# Side-chain replacements in a minibinder against UreE

The target is the bacterial urease accessory protein UreE, which helps deliver nickel to urease.

Target sequence: MKHATAVALSGTWPLAEQVDTITLIFDDRYRRRLRLLGDSGTDFLLDLPEPRVLREGDGLVLEEGGYVMVRAADEPLVEIRAADPALLVRLAWHLGNRHLPTQIDAGRLLIRDDHVIVDMLKGLGADVRHVSAPFNPEGGAYGQHNHDQRHPHRHGH

Starting binder, 91 residues: GPPFLSDEELRELGSEYISRRLHEFAREAGEENDDEYIKLFNKLKRIAEKFIRWALYFQDSERTLRAIEKDEGEDREIMLELYAEYVGRLQ

Predicted structure:
């Protein structure tokens, strides 16, 4: 079984040496150690010295040579638009203030579905629709919600 | 005293709930299933964080419950369990 023990940042590794792709939803992209099956069948153990956020385009470095590219899977999301660009900026501020993972694109925001937050956004004047898309939220959202990925301590309560 | 829990108190409640659920999973499923353990942790964390956001947003246990009841499936079930503990701490 192959072993991946390092992550090369997107844009820093030779794409010609890609041997496979691993497609993962957002909740599966903060990892230290996990057996994975690449999209083309590469069976490998991800075994990092520390937990890392796995970002779109990163290369998982195989000890045997080659790279497995990380891709964000399509997942159910909510697309947020506003006719007024100033409103869209303010909506992003409200979402950040509540620490909700948010992807900021030109002319839209993406979040995971949350009917309470969606109702709040509609009340502020947002246009909202459900989409299926890759989720790549802002790095601050990753840092706040994914820093502490040790195995939780098992309690004998 | 306050009719709601602070951010810190809600996060402690969430952390304690997650720990209990993971302990029960490990006891029932055995320790060889690390991948499923991690998947359960990530799911519980996502749902607990959603509950905490709603509780902080509403600062009202009845409005929080009504929001949970509109959700569906496992998210709803887990948040109802968190809600029961939340109300217990408000007493």
């Amino acid at each position: 079984m192959k072993h991946a023990t390092a992550v090369a940042l997107s844009g820093t590794w030779p794409l010609a040496e890609q041997v496979d792709t691993i497609t993962l939803i957002f909740d599966d992209r903060y990892r230290r150690r996990l057996r994975l099956l690449g999209d083309s069948g590469t069976d490998f153990l991800l075994d990092l010295p520390e937990p890392r956020v796995l970002r779109e385009g990163d290369g998982l470095v195989l000890e045997e040579g080659g790279y497995v590219m990380v891709r964000a899977a399509d997942e159910p999301l909510v697309e947020i638009r506003a006719a007024d660009p100033a409103l869209l900026v303010r909506l992003a501020w409200h979402l950040g203030n509540r620490h909700l993972p948010t992807q900021i694109d030109a002319g839209r925001l993406l979040i995971r579905d949350d009917h309470v937050i969606v109702d709040m956004l509609k009340g502020l004047g947002a246009d909202v629709r459900h989409v299926s898309a890759p989720f790549n939220p802002e790095g601050g959202a990753y840092g706040q919600h994914n820093h502490d990925q040790r195995h939780p301590h098992r309690h004998g309560h | 005293g306050p009719p709601f829990l602070s951010d810190e108190e809600l996060r402690e409640l969430g952390s304690e709930y997650i720990s209990r659920r993971l302990h029960e999973f490990a006891r029932e499923a055995g320790e060889e299933n690390d991948d499923e353990y991690i998947k359960l942790f990530n799911k519980l964390k996502r749902i607990a964080e959603k509950f905490i956001r709603w509780a902080l947003y509403f600062q009202d246990s009845e409005r929080t419950l009504r929001a949970i009841e509109k959700d569906e499936g496992e998210d709803r079930e887990i948040m109802l369990e968190l809600y029961a503990e939340y109300v217990g701490r408000l007493q």

The site on UreE combines charged residues (Asp27, Arg112, Asp114) with His115 and the nonpolar Leu100, Val116 and Met120. The binder meets it mainly through helix 2, with help from helix 3. All structures and binding changes here are computational predictions, not observations.

Each round makes one replacement in the best binder so far, called the reference, and only improvements carry forward.

## Round 1

Problem: Tyr37, in binder helix 2, has no steady target contact. Does Tyr37 to His do anything to binding?

Solution: Not really, it is predicted to be neutral. Histidine also finds no partner. The pose shifts and adds contacts elsewhere, including a salt bridge from binder Asp34 to target Arg32, without net benefit.

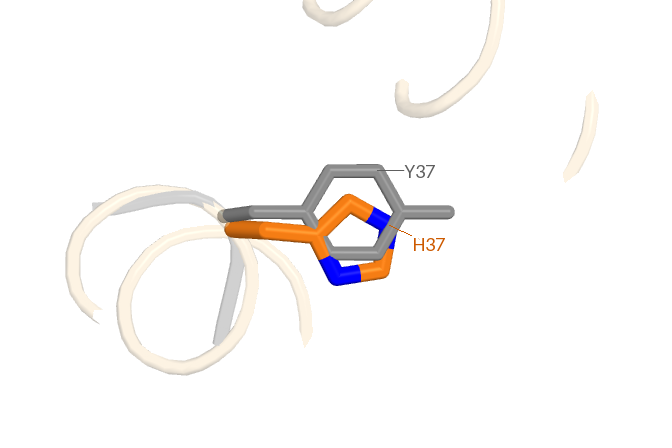
Tyr37 to His, old side chain gray and new orange; target residues, blue in close-ups, are too distant to appear. In every panel, a dashed line is a polar contact in that particular model; the text counts only contacts that most of the models share.

## Round 2

Problem: Ser19, in helix 1, makes no lasting contact with UreE. Ser19 to Glu: keep or toss?

Solution: Keep; predicted binding improves, making this the reference. Glu19 has no steady partner either, but the binder shifts: its Asp35 gains a salt bridge to target Arg31, its Phe41 meets target Tyr30, and its Tyr57 leaves target Arg98. Glutamate may stabilize the helix or suit the target's positive charges.

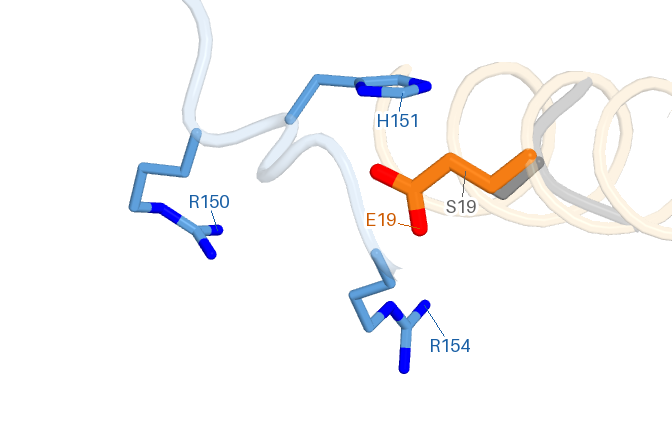
Ser19 to Glu, with target Arg150, His151 and Arg154.

## Round 3

Problem: Arg11, in helix 1, grazes target His99. Following Arg11 to Tyr, how does the binder compare with the reference?

Solution: It is predicted to bind comparably. Tyrosine also just brushes His99, suggesting little rests on this contact. The pose moves, separating binder Phe41 from target Tyr30.

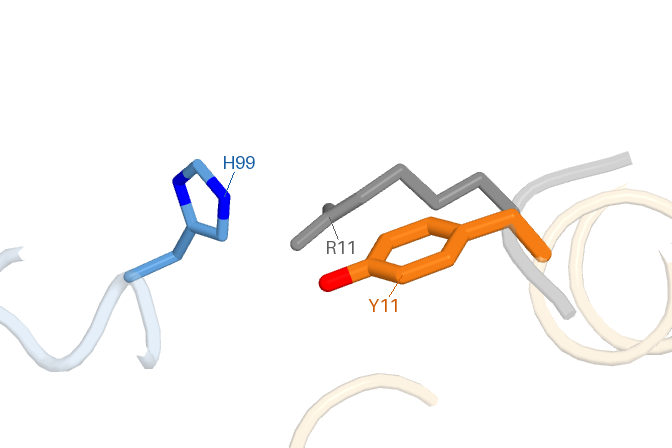
Arg11 to Tyr, with target His99.

## Round 4

Problem: Binder Glu19 has no steady target partner. Is it true that Glu19 to Gly would leave binding unaffected?

Solution: No, predicted binding drops sharply, and no reliable pose emerges. Flexible glycine may destabilize helix 1.

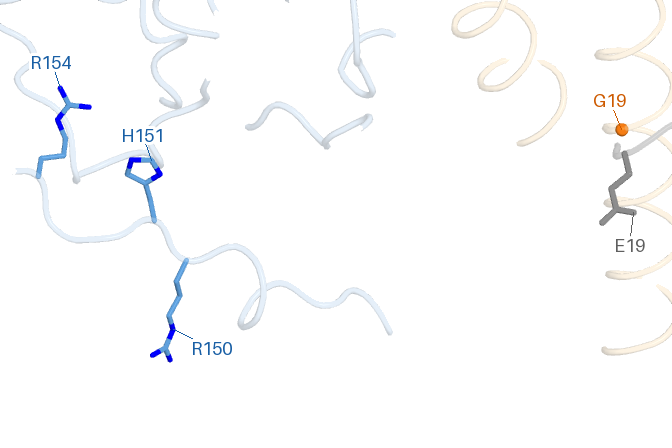
Glu19 to Gly, with target Arg150, His151 and Arg154.

## Round 5

Problem: Asn42, in helix 2, lies against target Tyr30 and hydrogen-bonds to its backbone. Which way does affinity move with Asn42 to Val?

Solution: Steeply upward in the model, and this becomes the reference. In a shifted pose, valine nestles against target Asp27, Tyr30 and Tyr142. Nonpolar packing against the aromatic rings probably outweighs the lost hydrogen bond.

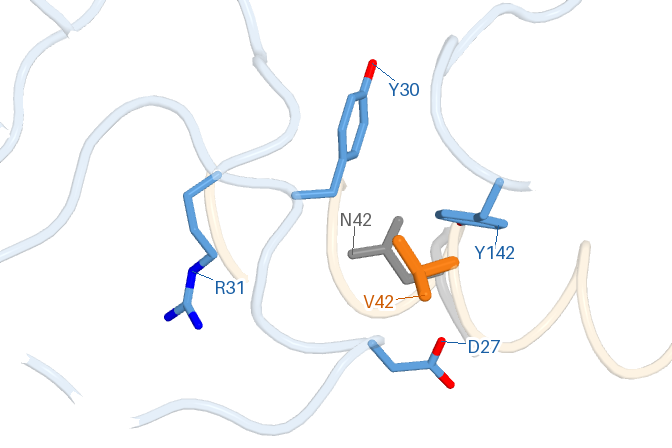
Asn42 to Val, with target Asp27, Tyr30, Arg31 and Tyr142.

## Round 6

Problem: Phe58, in helix 2, rests on target Val116. Does the Phe58 to Trp variant outperform the reference?

Solution: No, it is predicted to underperform badly and cannot be placed with confidence. The larger ring system may not fit beside Val116.

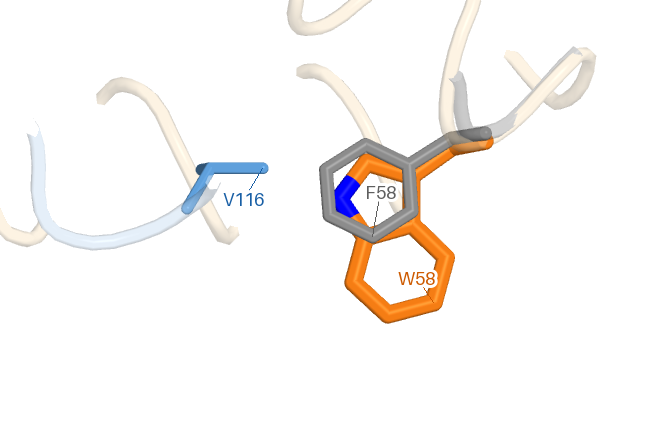
Phe58 to Trp, with target Val116.

## Round 7

Problem: Asp71, in a binder loop, only brushes target His115. Does Asp71 to Ser affect binding at all?

Solution: Yes, it greatly weakens predicted binding and leaves the pose uncertain. So faint a contact hardly explains this; aspartate may help shape the loop.

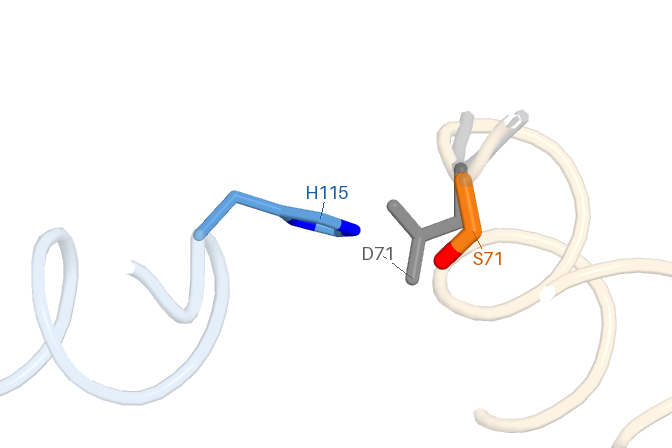
Asp71 to Ser, with target His115.

## Round 8

Problem: Binder Tyr37 still lacks a steady target contact. Tyr37 to Thr: keep or toss?

Solution: Either; computed binding is about the same, so the reference stays. The pose shifts, but threonine also makes no lasting contact, which may explain the tolerance.

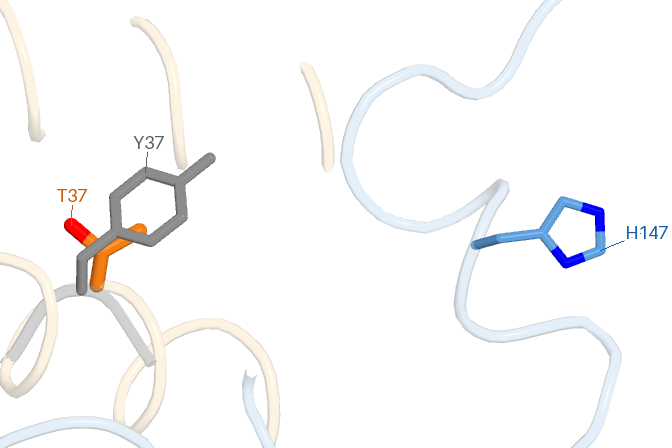
Tyr37 to Thr, with target His147.

## Round 9

Problem: Binder Arg11 lightly touches target His99. After Arg11 to Ala, how does binding compare with the reference?

Solution: It is comparable in the model. The pose shifts and the touch disappears, so the long, charged side chain seems dispensable.

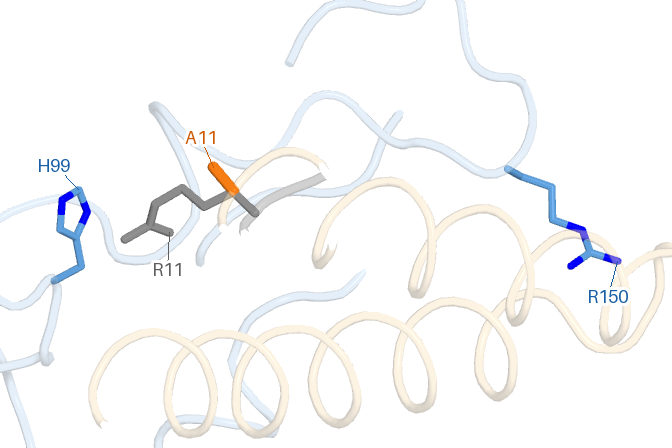
Arg11 to Ala, with target His99 and Arg150.

## Round 10

Problem: Asp35, in helix 2, forms a salt bridge with target Arg31 and leans on target Leu34. Would Asp35 to Glu leave binding unaffected?

Solution: No, predicted binding falls steeply. Glutamate keeps the Leu34 contact but loses the bridge, and binder Ile38 leaves target Pro51 as the pose shifts. One extra methylene apparently misplaces the charge.

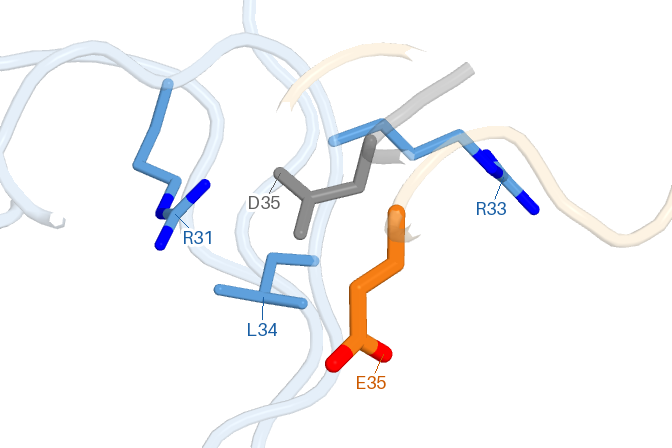
Asp35 to Glu, with target Arg31, Arg33 and Leu34.

## Round 11

Problem: Tyr57, in helix 2, sits against target Val116 and Met120. Where does affinity go with Tyr57 to Phe?

Solution: Far downward, by prediction. The pose shifts, yet phenylalanine touches both residues, so the contacts do not explain why losing the hydroxyl costs so much.

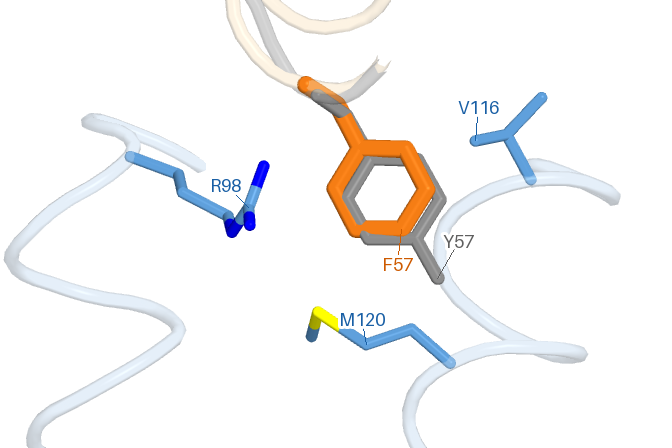
Tyr57 to Phe, with target Arg98, Val116 and Met120.

## Round 12

Problem: Lys50, in helix 2, lies against target Asp114. Does the Lys50 to His variant outperform the reference?

Solution: No, modelled binding is far worse, with no dependable pose. Shorter and mostly uncharged, histidine probably complements the aspartate poorly.

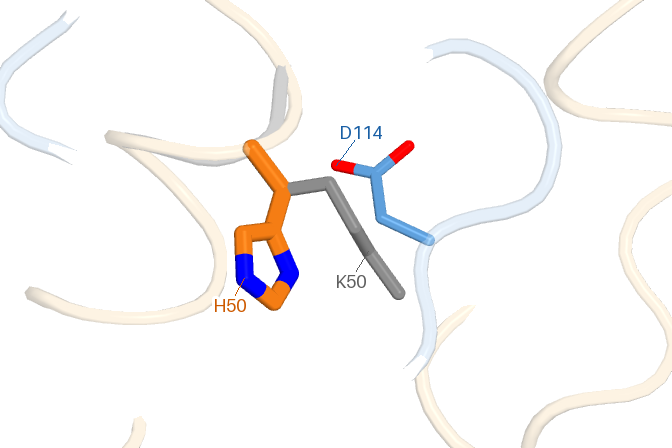
Lys50 to His, with target Asp114.

## Round 13

Problem: Asp34, in helix 2, makes a salt bridge with target Arg32. Does Asp34 to Lys do anything to binding?

Solution: Yes, it severely weakens predicted binding, and the binder's placement becomes uncertain. Reversing the charge likely turns attraction into repulsion.

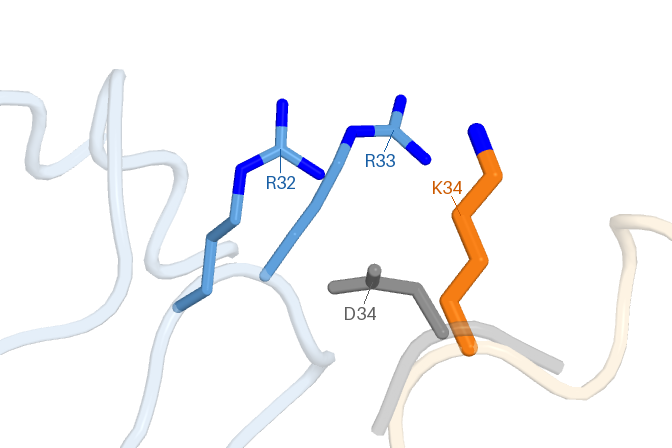
Asp34 to Lys, with target Arg32 and Arg33.

## Round 14

Problem: Binder Tyr57 contacts target Val116 and Met120. Tyr57 to Trp: keep or toss?

Solution: Toss; computed binding worsens greatly, and no convincing pose appears. Since phenylalanine also fares poorly, tyrosine's size and hydroxyl may both matter.

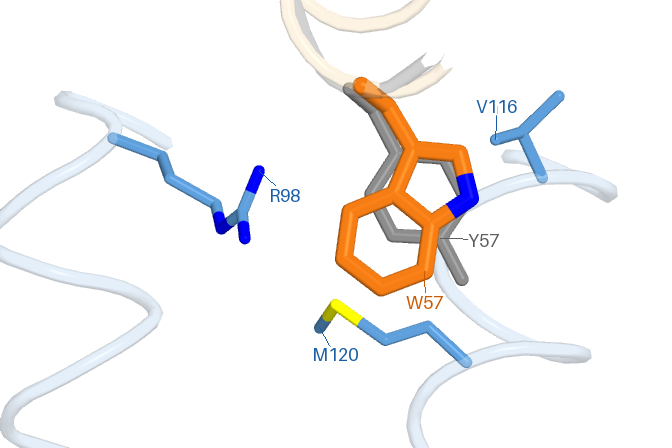
Tyr57 to Trp, with target Arg98, Val116 and Met120.

## Round 15

Problem: Lys70, in helix 3, rests against target His115. Following Lys70 to His, how does the binder compare with the reference?

Solution: It is predicted to bind far worse, without a settled pose. Histidine may lack the reach or charge needed here.

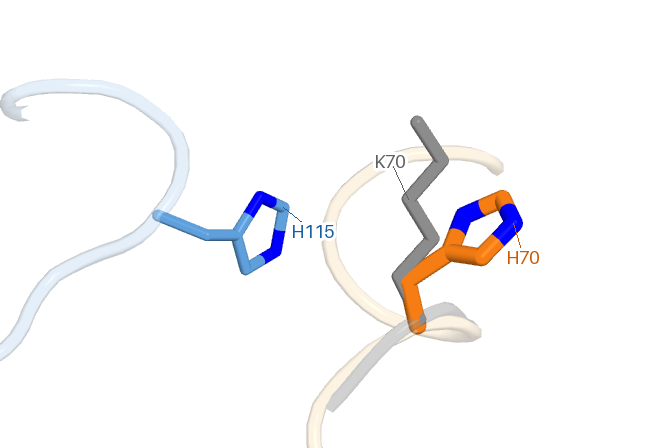
Lys70 to His, with target His115.

## Round 16

Problem: The reference retains Lys70 against target His115. Is it true that Lys70 to Glu would leave binding unaffected?

Solution: No, a large drop is predicted, and the pose is unreliable. Both replacements here shorten the side chain and give up its positive charge, so either feature could matter.

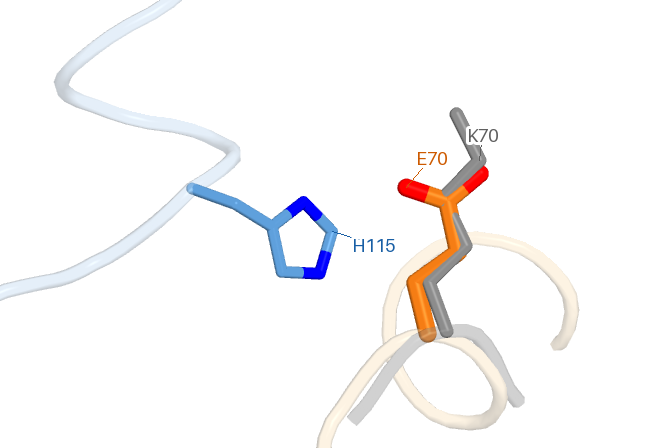
Lys70 to Glu, with target His115.

## Round 17

Problem: Phe41, in helix 2, leans on target His147. Which way does affinity move with Phe41 to Asn?

Solution: Upward in the model, giving a new reference. Asparagine has no steady target contact, while binder Arg11 gains a hydrogen bond to target His99. That bond also appears in round 1 without benefit, so the contacts leave the gain largely unexplained.

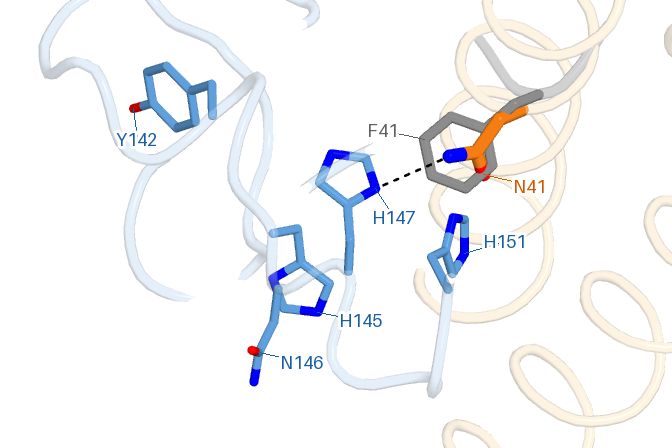
Phe41 to Asn, with target Tyr142, His145, His147 and His151.

## Round 18

Problem: Binder Asp71 grazes target His115 from its loop. Does the Asp71 to His variant outperform the reference?

Solution: No, predicted binding is much weaker, with no trustworthy pose. As with serine, the loop may miss aspartate's charge or shape.

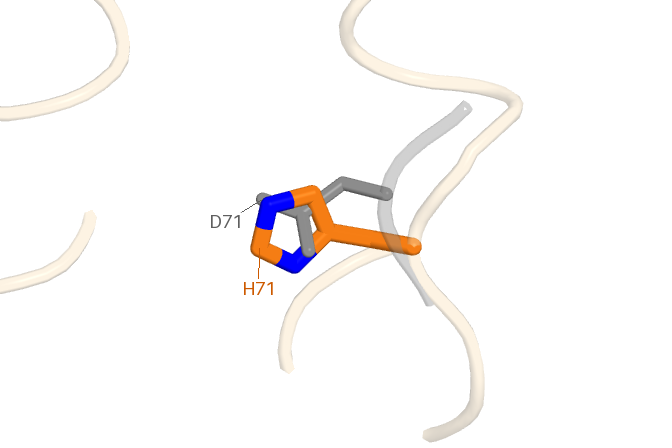
Asp71 to His, with no target residue near enough to draw.

## What UreE wants from a binder

The best design combines Ser19 to Glu, Asn42 to Val and Phe41 to Asn. It is predicted to bind far better than the start, with a confidently modelled interface.

Final sequence: GPPFLSDEELRELGSEYIERRLHEFAREAGEENDDEYIKLNVKLKRIAEKFIRWALYFQDSERTLRAIEKDEGEDREIMLELYAEYVGRLQ

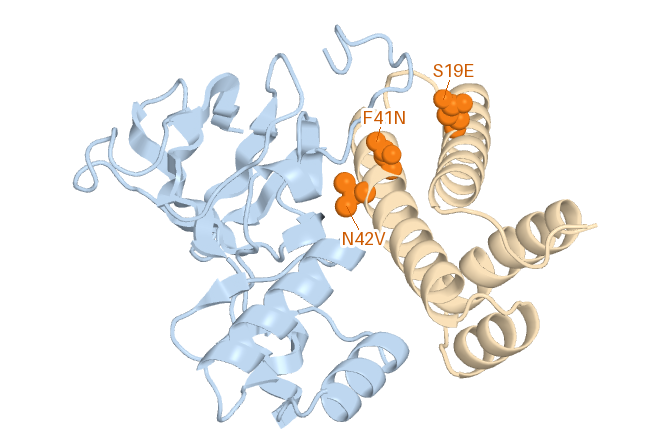
The final complex, target pale blue and binder pale orange, with side chains that differ from the start as orange spheres.

Binder helix 2 carries most of the interface. At one end, the predictions favor acidic Asp34 and Asp35 facing target Arg32 and Arg31, then compact, nonpolar Val42 against target Tyr30. Farther along, they favor positive Lys50 beside target Asp114, and aromatic Tyr57 and Phe58 over target Val116. Binder Arg46 pairs with target Asp27, and binder Arg53 and Trp54 engage target Asp114, though no round tests them.

Elsewhere on the binder, the predictions favor Lys70 and Asp71 near target His115, helix-friendly Glu19, and asparagine over phenylalanine at 41. Positions 11 and 37 tolerate the replacements tried. The predictions argue against glycine at 19, charge reversal at 34 or 70, and charge removal at 50, 70 or 71. Even conservative replacements at 35, 57 and 58 carry a large predicted cost.